Biochemist: The target is a resolvase/invertase-type recombinase catalytic domain-containing protein from unclassified Paracoccaceae.

Target sequence: MIIGYSRIALFQSQLEAEEQVAMLLNYGCLEEHIYQEQTAAQDLRGQLRLALNALRKGDKLVLCKLSALGSTLGELSAAFLEIDRKSADLVILDIGGLRMDSGQKTGQAMFKSLRELADLPHEVQREKKFEAVKAQRDVL

Starting minibinder: MDIEEIIEDVIEVVGSFKDKDLYEKVIDVIRRFKEDVDDDETEEVLVFILLLLYILSFKFNDEYSELLYFLYLKVKRILAEKRRRKR

This is the structural model for those sequences.
Amino acid sequence: MIIGYSRIALFQSQLEAEEQVAMLLNYGCLEEHIYQEQTAAQDLRGQLRLALNALRKGDKLVLCKLSALGSTLGELSAAFLEIDRKSADLVILDIGGLRMDSGQKTGQAMFKSLRELADLPHEVQREKKFEAVKAQRDVL
Amino acid sequence: MDIEEIIEDVIEVVGSFKDKDLYEKVIDVIRRFKEDVDDDETEEVLVFILLLLYILSFKFNDEYSELLYFLYLKVKRILAEKRRRKR
């Protein structure tokens, strides 16, 4: 099954949400299998929890951007761990205009590397600064 | 301009963090990833570098953020140029 997840920040518009949903639909997610929410970076992601709970072995969790999974390394690592424990694949549709799919050989190696790096101890919590810098860089 | 130059730049920036565990892990992750890709999978290496830079952005202070952002822009430029050639 292909499960889509879309998250936008509180400062983002509904046009941006519609663009993410369009990308998920174009990938092949059914509309009824797309989980959506708009949250502040520090808020709990309730729809992400539901999407992760719905994952089964062989399913794909599809995101537009990696940042949808969390705003700290701890949040990213926890999501990576749960996807891996479910024996599901992670698909990211837009990394510099390219995709990652952990169901493919090279994407599997990428996902393993991400999990190892995100699991390292010692995270600097600078979410407000990082979000501003990231927003500037992501426009490019 | 080539991918090896970008990898060397990433390693240099990470080395300047003065965090031996992070440096050794980054080197190890890069080495193992390159063993898993073929020589013609250059776009996959670029995607990997973008993901690496993103994760590293959580590990740095403001002084290093501009260096990582510069490398991110370098990778995006290479990707854009590569796509223009394919069309």

Structural biologist: Every structure and outcome here is a computed prediction, untested by experiment.

Biochemist: What happens to the binder with V to A at position 26, V to I at 37 and E to L at 43?

Structural biologist: It is predicted to bind far worse. These residues originally touch target L117 (lightly), T106 and L98, respectively. The candidate has no reliable placement, so the cause is unclear.

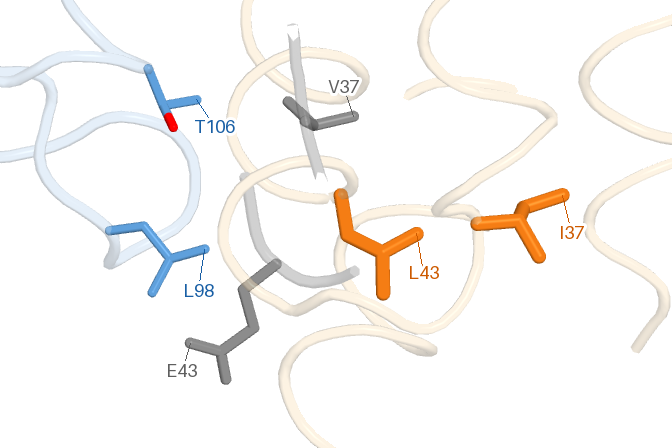
E43L and V37I overlaid on the earlier pose near target L98 and T106, with old side chains gray, new ones orange and target residues blue. Dashes in these pictures mark polar contacts in a single prediction; a bond that most other predictions lack is treated as absent in the text.

Biochemist: Next, V to A at position 47, N to L at 61 and Y to N at 72?

Structural biologist: Performance in silico is about level, so the baseline stays. The smaller A47 keeps target I95 and L98 but loses M110. Binder L52 gains target L117, perhaps compensating, while positions 61 and 72 offer little or no contact.

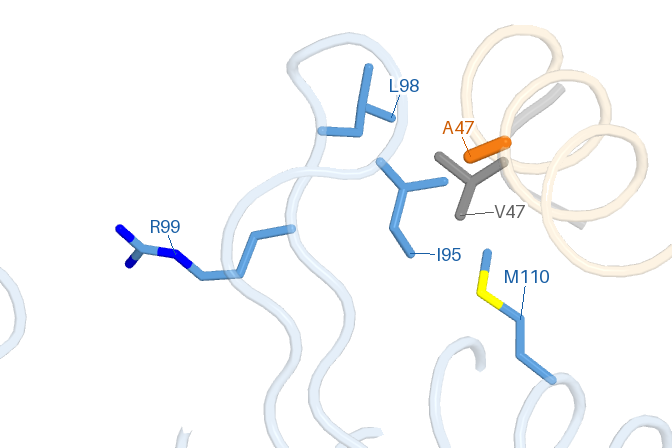
V47A beside target I95, L98 and M110.

Biochemist: What about L to Q at position 22, S to K at 57 and F to H at 58?

Structural biologist: That candidate underperforms in silico. Binder F58 lies against target S71, T72, L73, L76 and F130, whereas histidine retains only L73. Binder Q22 hydrogen-bonds to the target's P121 backbone, but binder K25 loses its salt bridge to E116. Either loss could matter.

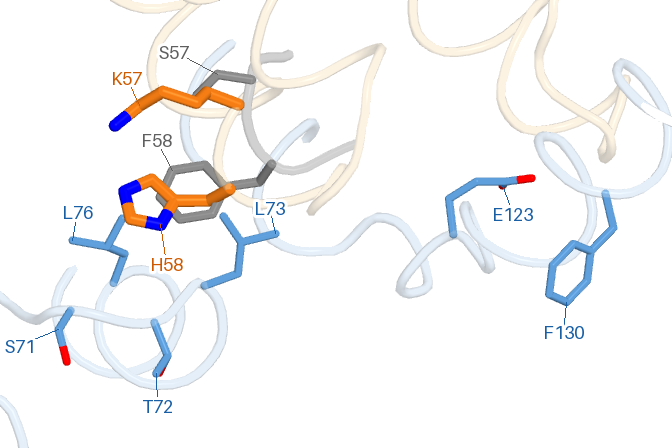
F58H and S57K near target S71, L73 and F130.

Biochemist: And V to S at position 37, V to F at 47 and S to E at 65?

Structural biologist: These are predicted to destabilize the complex severely, leaving no trustworthy pose. Binder V47 nestles among target I95, L98 and M110, where a ring may not fit, though that substitution isn't isolated.

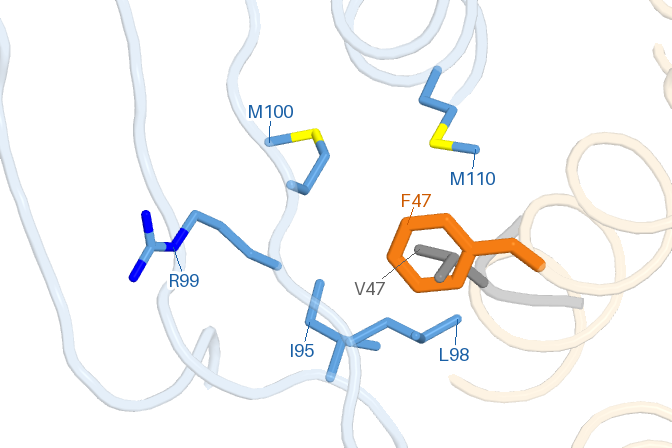
V47F beside target I95, L98 and M110.

Biochemist: How about F to I at position 33, F to Y at 48 and L to M at 79?

Structural biologist: Predicted binding is far worse, and the binder shifts. I33 keeps target M110 but loses A109, while M79 adds target G96. Binder Y48 gives up target S113 and hydrogen-bonds to the G107 backbone. A new hydrogen bond evidently doesn't guarantee a better fit.

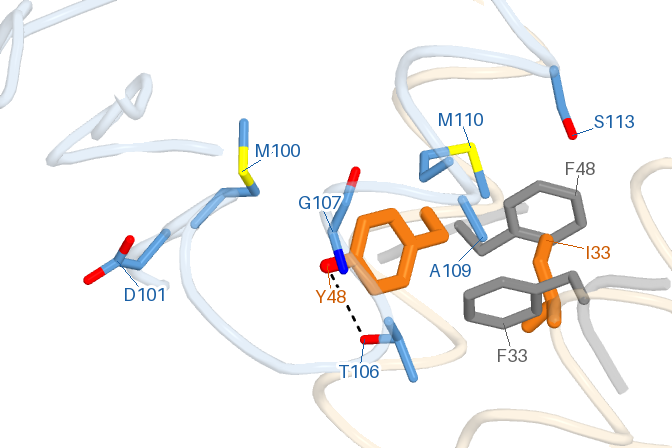
F48Y and F33I near target G107, A109 and M110.

Biochemist: Then F to Y at position 33, F to M at 60 and S to D at 65?

Structural biologist: This one underperforms badly in silico. Binder Y33 still meets target A109 and M110, M60 stays off the interface, and D65 gains target F130. The contacts don't explain the drop.

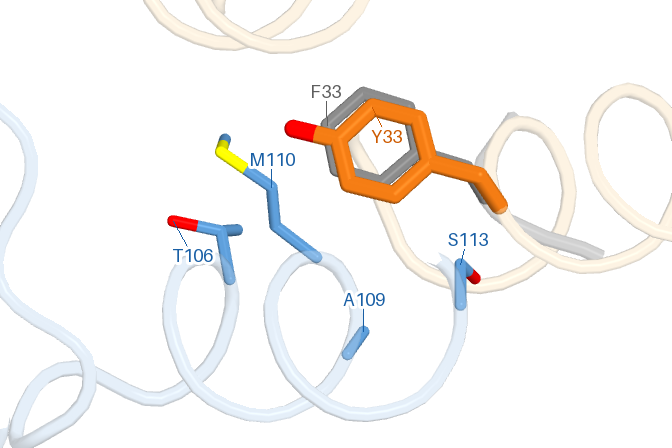
F33Y beside target A109 and M110.

Biochemist: What does F to K at position 58 do alone?

Structural biologist: It is predicted to bind worse. Of the ring's target partners, lysine keeps only L73. The pose shifts, and binder R83 loses its hydrogen bond to the target's G97 backbone. Lysine apparently fails to replace the ring's broad packing in this setting.

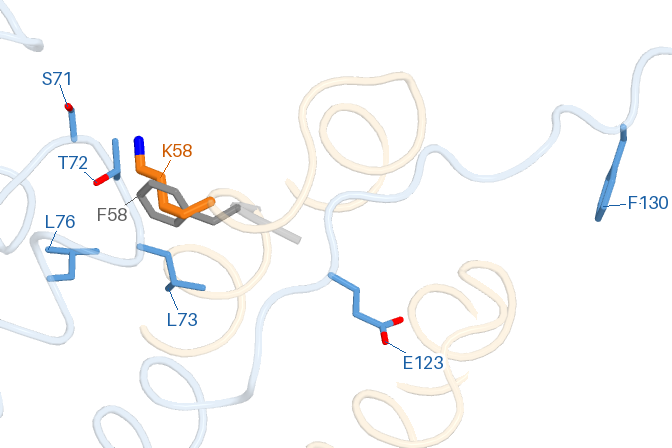
F58K near target S71, L73 and F130.

Biochemist: And L to I at position 50?

Structural biologist: Predicted binding is essentially unchanged, and the baseline stands. Both similarly sized hydrophobic side chains rest on target I95.

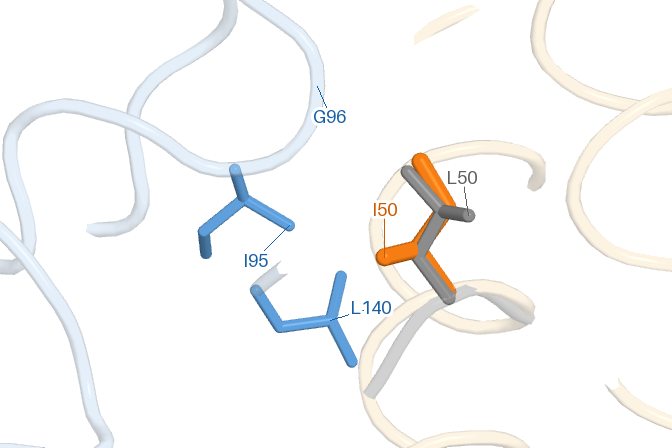
L50I beside target I95.

Biochemist: What about V to L at position 29, I to V at 55 and A to R at 80?

Structural biologist: Together they are predicted to stabilize the complex, and become the baseline. The longer L29, in binder helix 2, adds target E116 to S113 and L117. The shorter V55, in helix 3, trades target L73 and L114 for A118, while binder L56 and K59 gain L117. R80 has no persistent partner here. Repacking around target L117 may help, but no substitution earns individual credit.

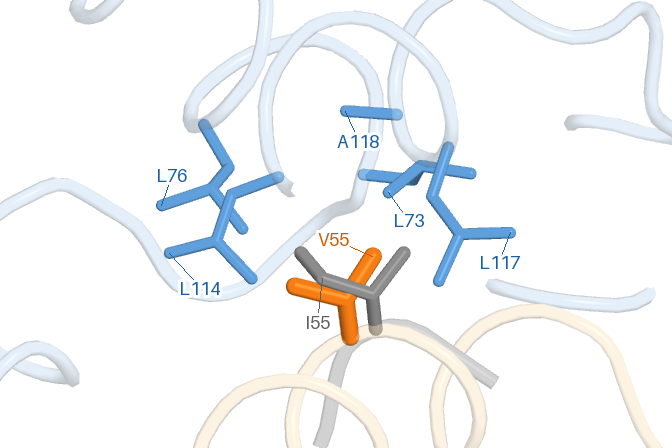
I55V among target L73, L114, L117 and A118.

Biochemist: Next, K to I at position 25, R to K at 32 and E to R at 41?

Structural biologist: The candidate underperforms in silico. Binder K25 and R32 both form salt bridges with target E116, and both bridges disappear. I25 keeps target L120, while K32 and R41 make no lasting contact. Lost charge pairing is a plausible cause.

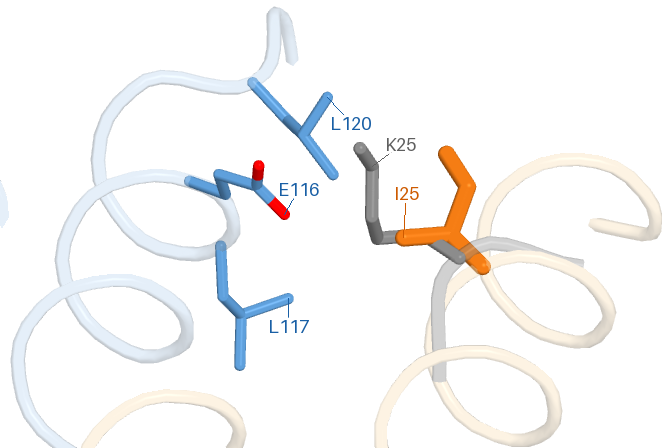
K25I near target E116 and L120.

Biochemist: And L to A at position 67 of the binder?

Structural biologist: It is predicted to bind better and is carried forward. Neither side chain at this helix 4 position steadily touches the target, yet binder K59, E66 and Y69 gain target H122, F130 and V133, respectively. The effect looks indirect, perhaps from the helices settling differently.

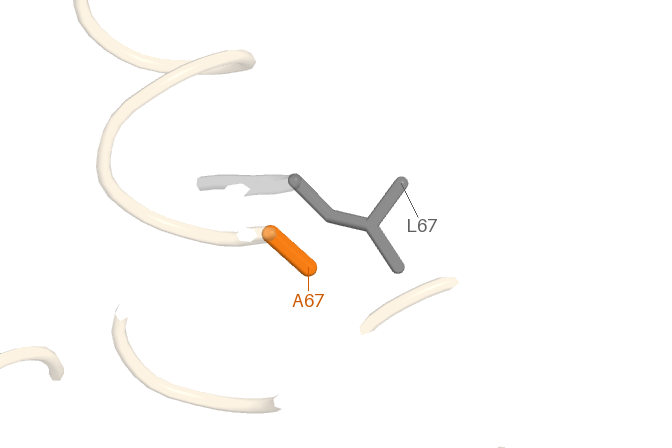
L67A, with no target residue close enough to draw.

Biochemist: How about L to N at position 52, K to E at 59 and R to Y at 83?

Structural biologist: They are predicted to destabilize the complex greatly, with no dependable pose. In the baseline, binder K59 hydrogen-bonds to the backbone of target L117 and L120, and R83 to that of G97. Glutamate cannot donate like lysine, and N52 puts polarity near target leucines. Any of these could contribute.

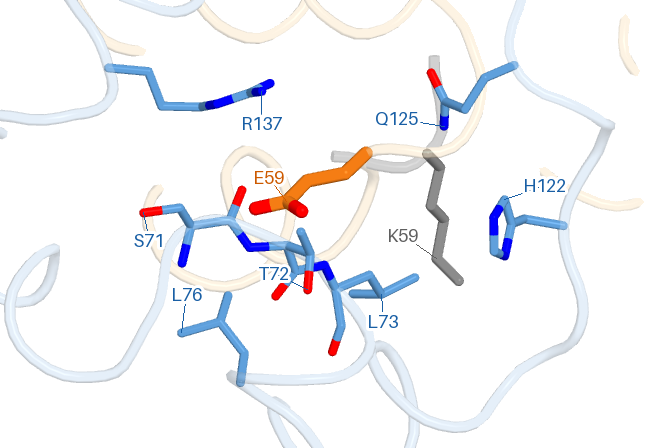
K59E overlaid on the earlier pose near target L73 and H122.

Biochemist: Then K to Y at position 25, E to H at 43 and S to D at 57?

Structural biologist: Predicted binding is far worse, and the placement is uncertain. Tyrosine cannot reproduce binder K25's salt bridge with target E116. The other substitutions alter residues that touch target L98 and hydrogen-bond to target R137, so the blame can't be assigned.

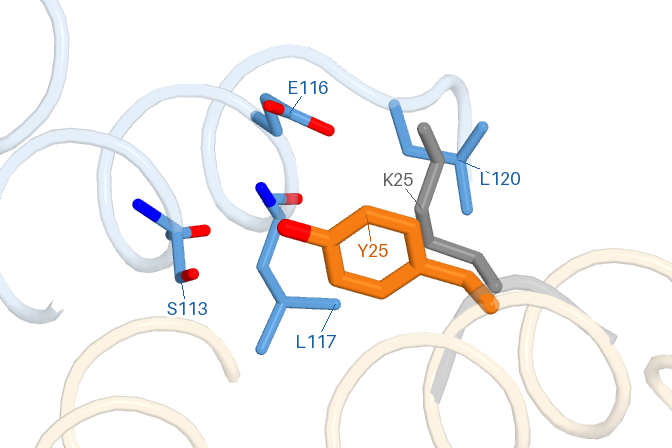
K25Y overlaid on the earlier pose near target E116 and L120.

Biochemist: What about F to Y at position 33 by itself?

Structural biologist: It underperforms heavily in silico. Binder Y33 keeps target A109 and M110 but loses T106, and binder S57 loses its hydrogen bond to target R137. Only a hydroxyl is added, suggesting that this spot tolerates extra polarity or length poorly. That could also explain the earlier Y33 candidate.

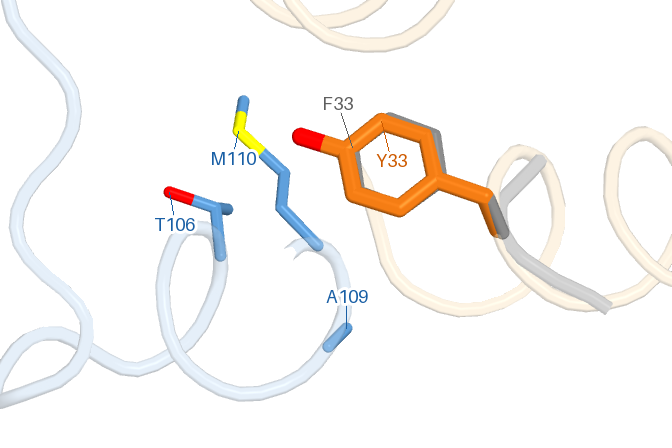
F33Y beside target T106, A109 and M110.

Biochemist: And D to V at position 36, L to I at 50 and F to K at 58?

Structural biologist: This combination outperforms in silico and becomes the baseline. Binder D36 only grazes the target, whereas nonpolar V36 sits against K105, T106 and A109. I50 keeps target I95. K58 now hydrogen-bonds to the target's S71 backbone and lies along L73 and L76. Earlier, K58 alone was unfavorable and I50 neutral, so V36 may be responsible, but the baseline has also changed since then.

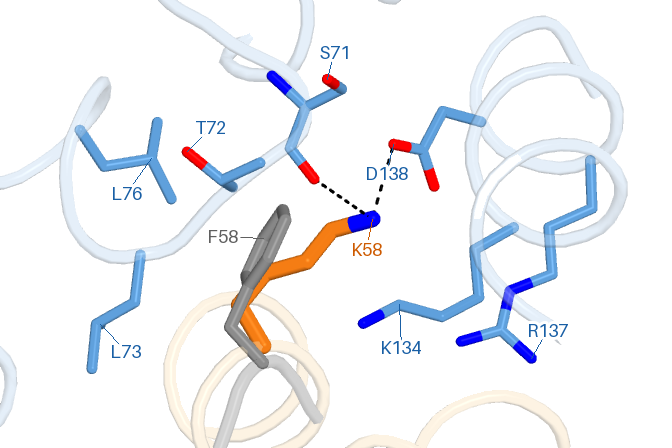
F58K near target S71, L73 and L76.

Biochemist: What of E to L at position 43, V to A at 47 and L to F at 52?

Structural biologist: It is predicted to bind far worse, without a credible pose. These neighboring helix 3 positions cover target I95, L98, M110 and L117. A47 was tolerated in an earlier combination, casting suspicion on L43 or the bulkier F52.

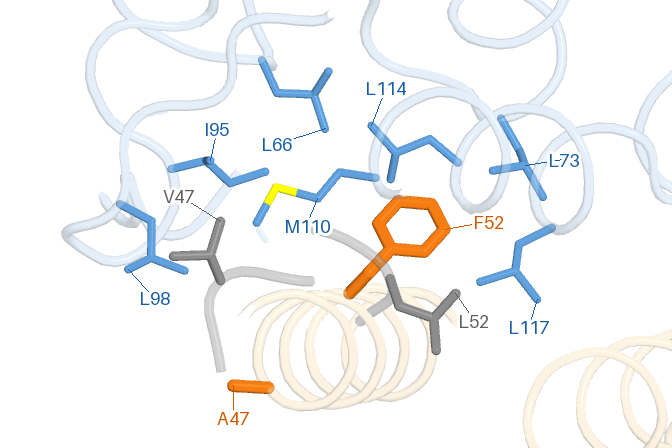
L52F and V47A near target I95, L98, M110 and L117.

Biochemist: And D to R at position 21, E to L at 43 and R to V at 83?

Structural biologist: A large destabilization of the complex is predicted, with a different pose. Binder R21 gains a salt bridge to target E127, but positions 43 and 83 both let go of target L98, which may cost more.

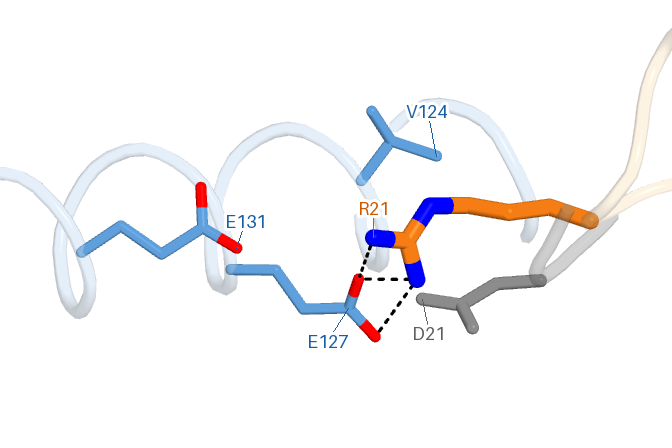
D21R near target V124 and E127.

Biochemist: Which design is best overall?

Structural biologist: The one carrying L29, V36, I50, V55, K58, A67 and R80. It far outperforms the start in silico, with a confidently modelled interface in which R80 forms a salt bridge with target D94.

Final sequence: MDIEEIIEDVIEVVGSFKDKDLYEKVIDLIRRFKEVVDDDETEEVLVFIILLLYVLSKKFNDEYSEALYFLYLKVKRILREKRRRKR

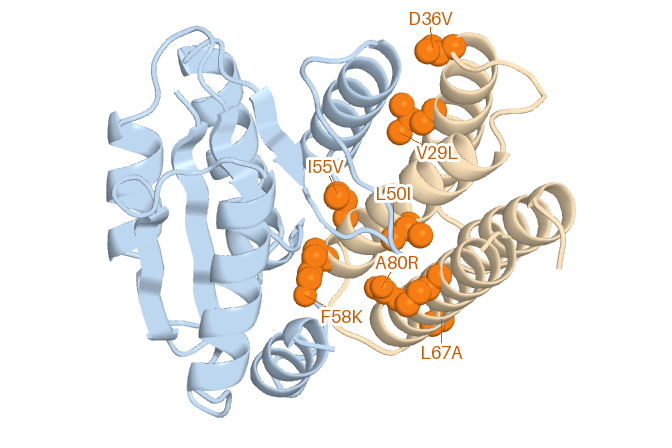
The final complex, target pale blue and binder pale orange, with substituted side chains as orange spheres.

Biochemist: So what does this target want from a binder?

Structural biologist: The predictions favor a hydrophobic center: binder V47, I50 and L51 over target I95, F33 and F48 against M110, and L52, V55 and L56 around L117. At the edges, they favor K25 and R32 paired with target E116, small nonpolar V36 near T106, K59 bonding to the target backbone, and E43 and R83 flanking L98. Position 58 takes phenylalanine or, depending on context, lysine, and alanine beats leucine at binder position 67.

The clearest thing to avoid is tyrosine at 33. Replacing binder K25, E43, K59 or R83, or putting rings at 47 or 52, also looks unfavorable, though that evidence comes only from combined substitutions.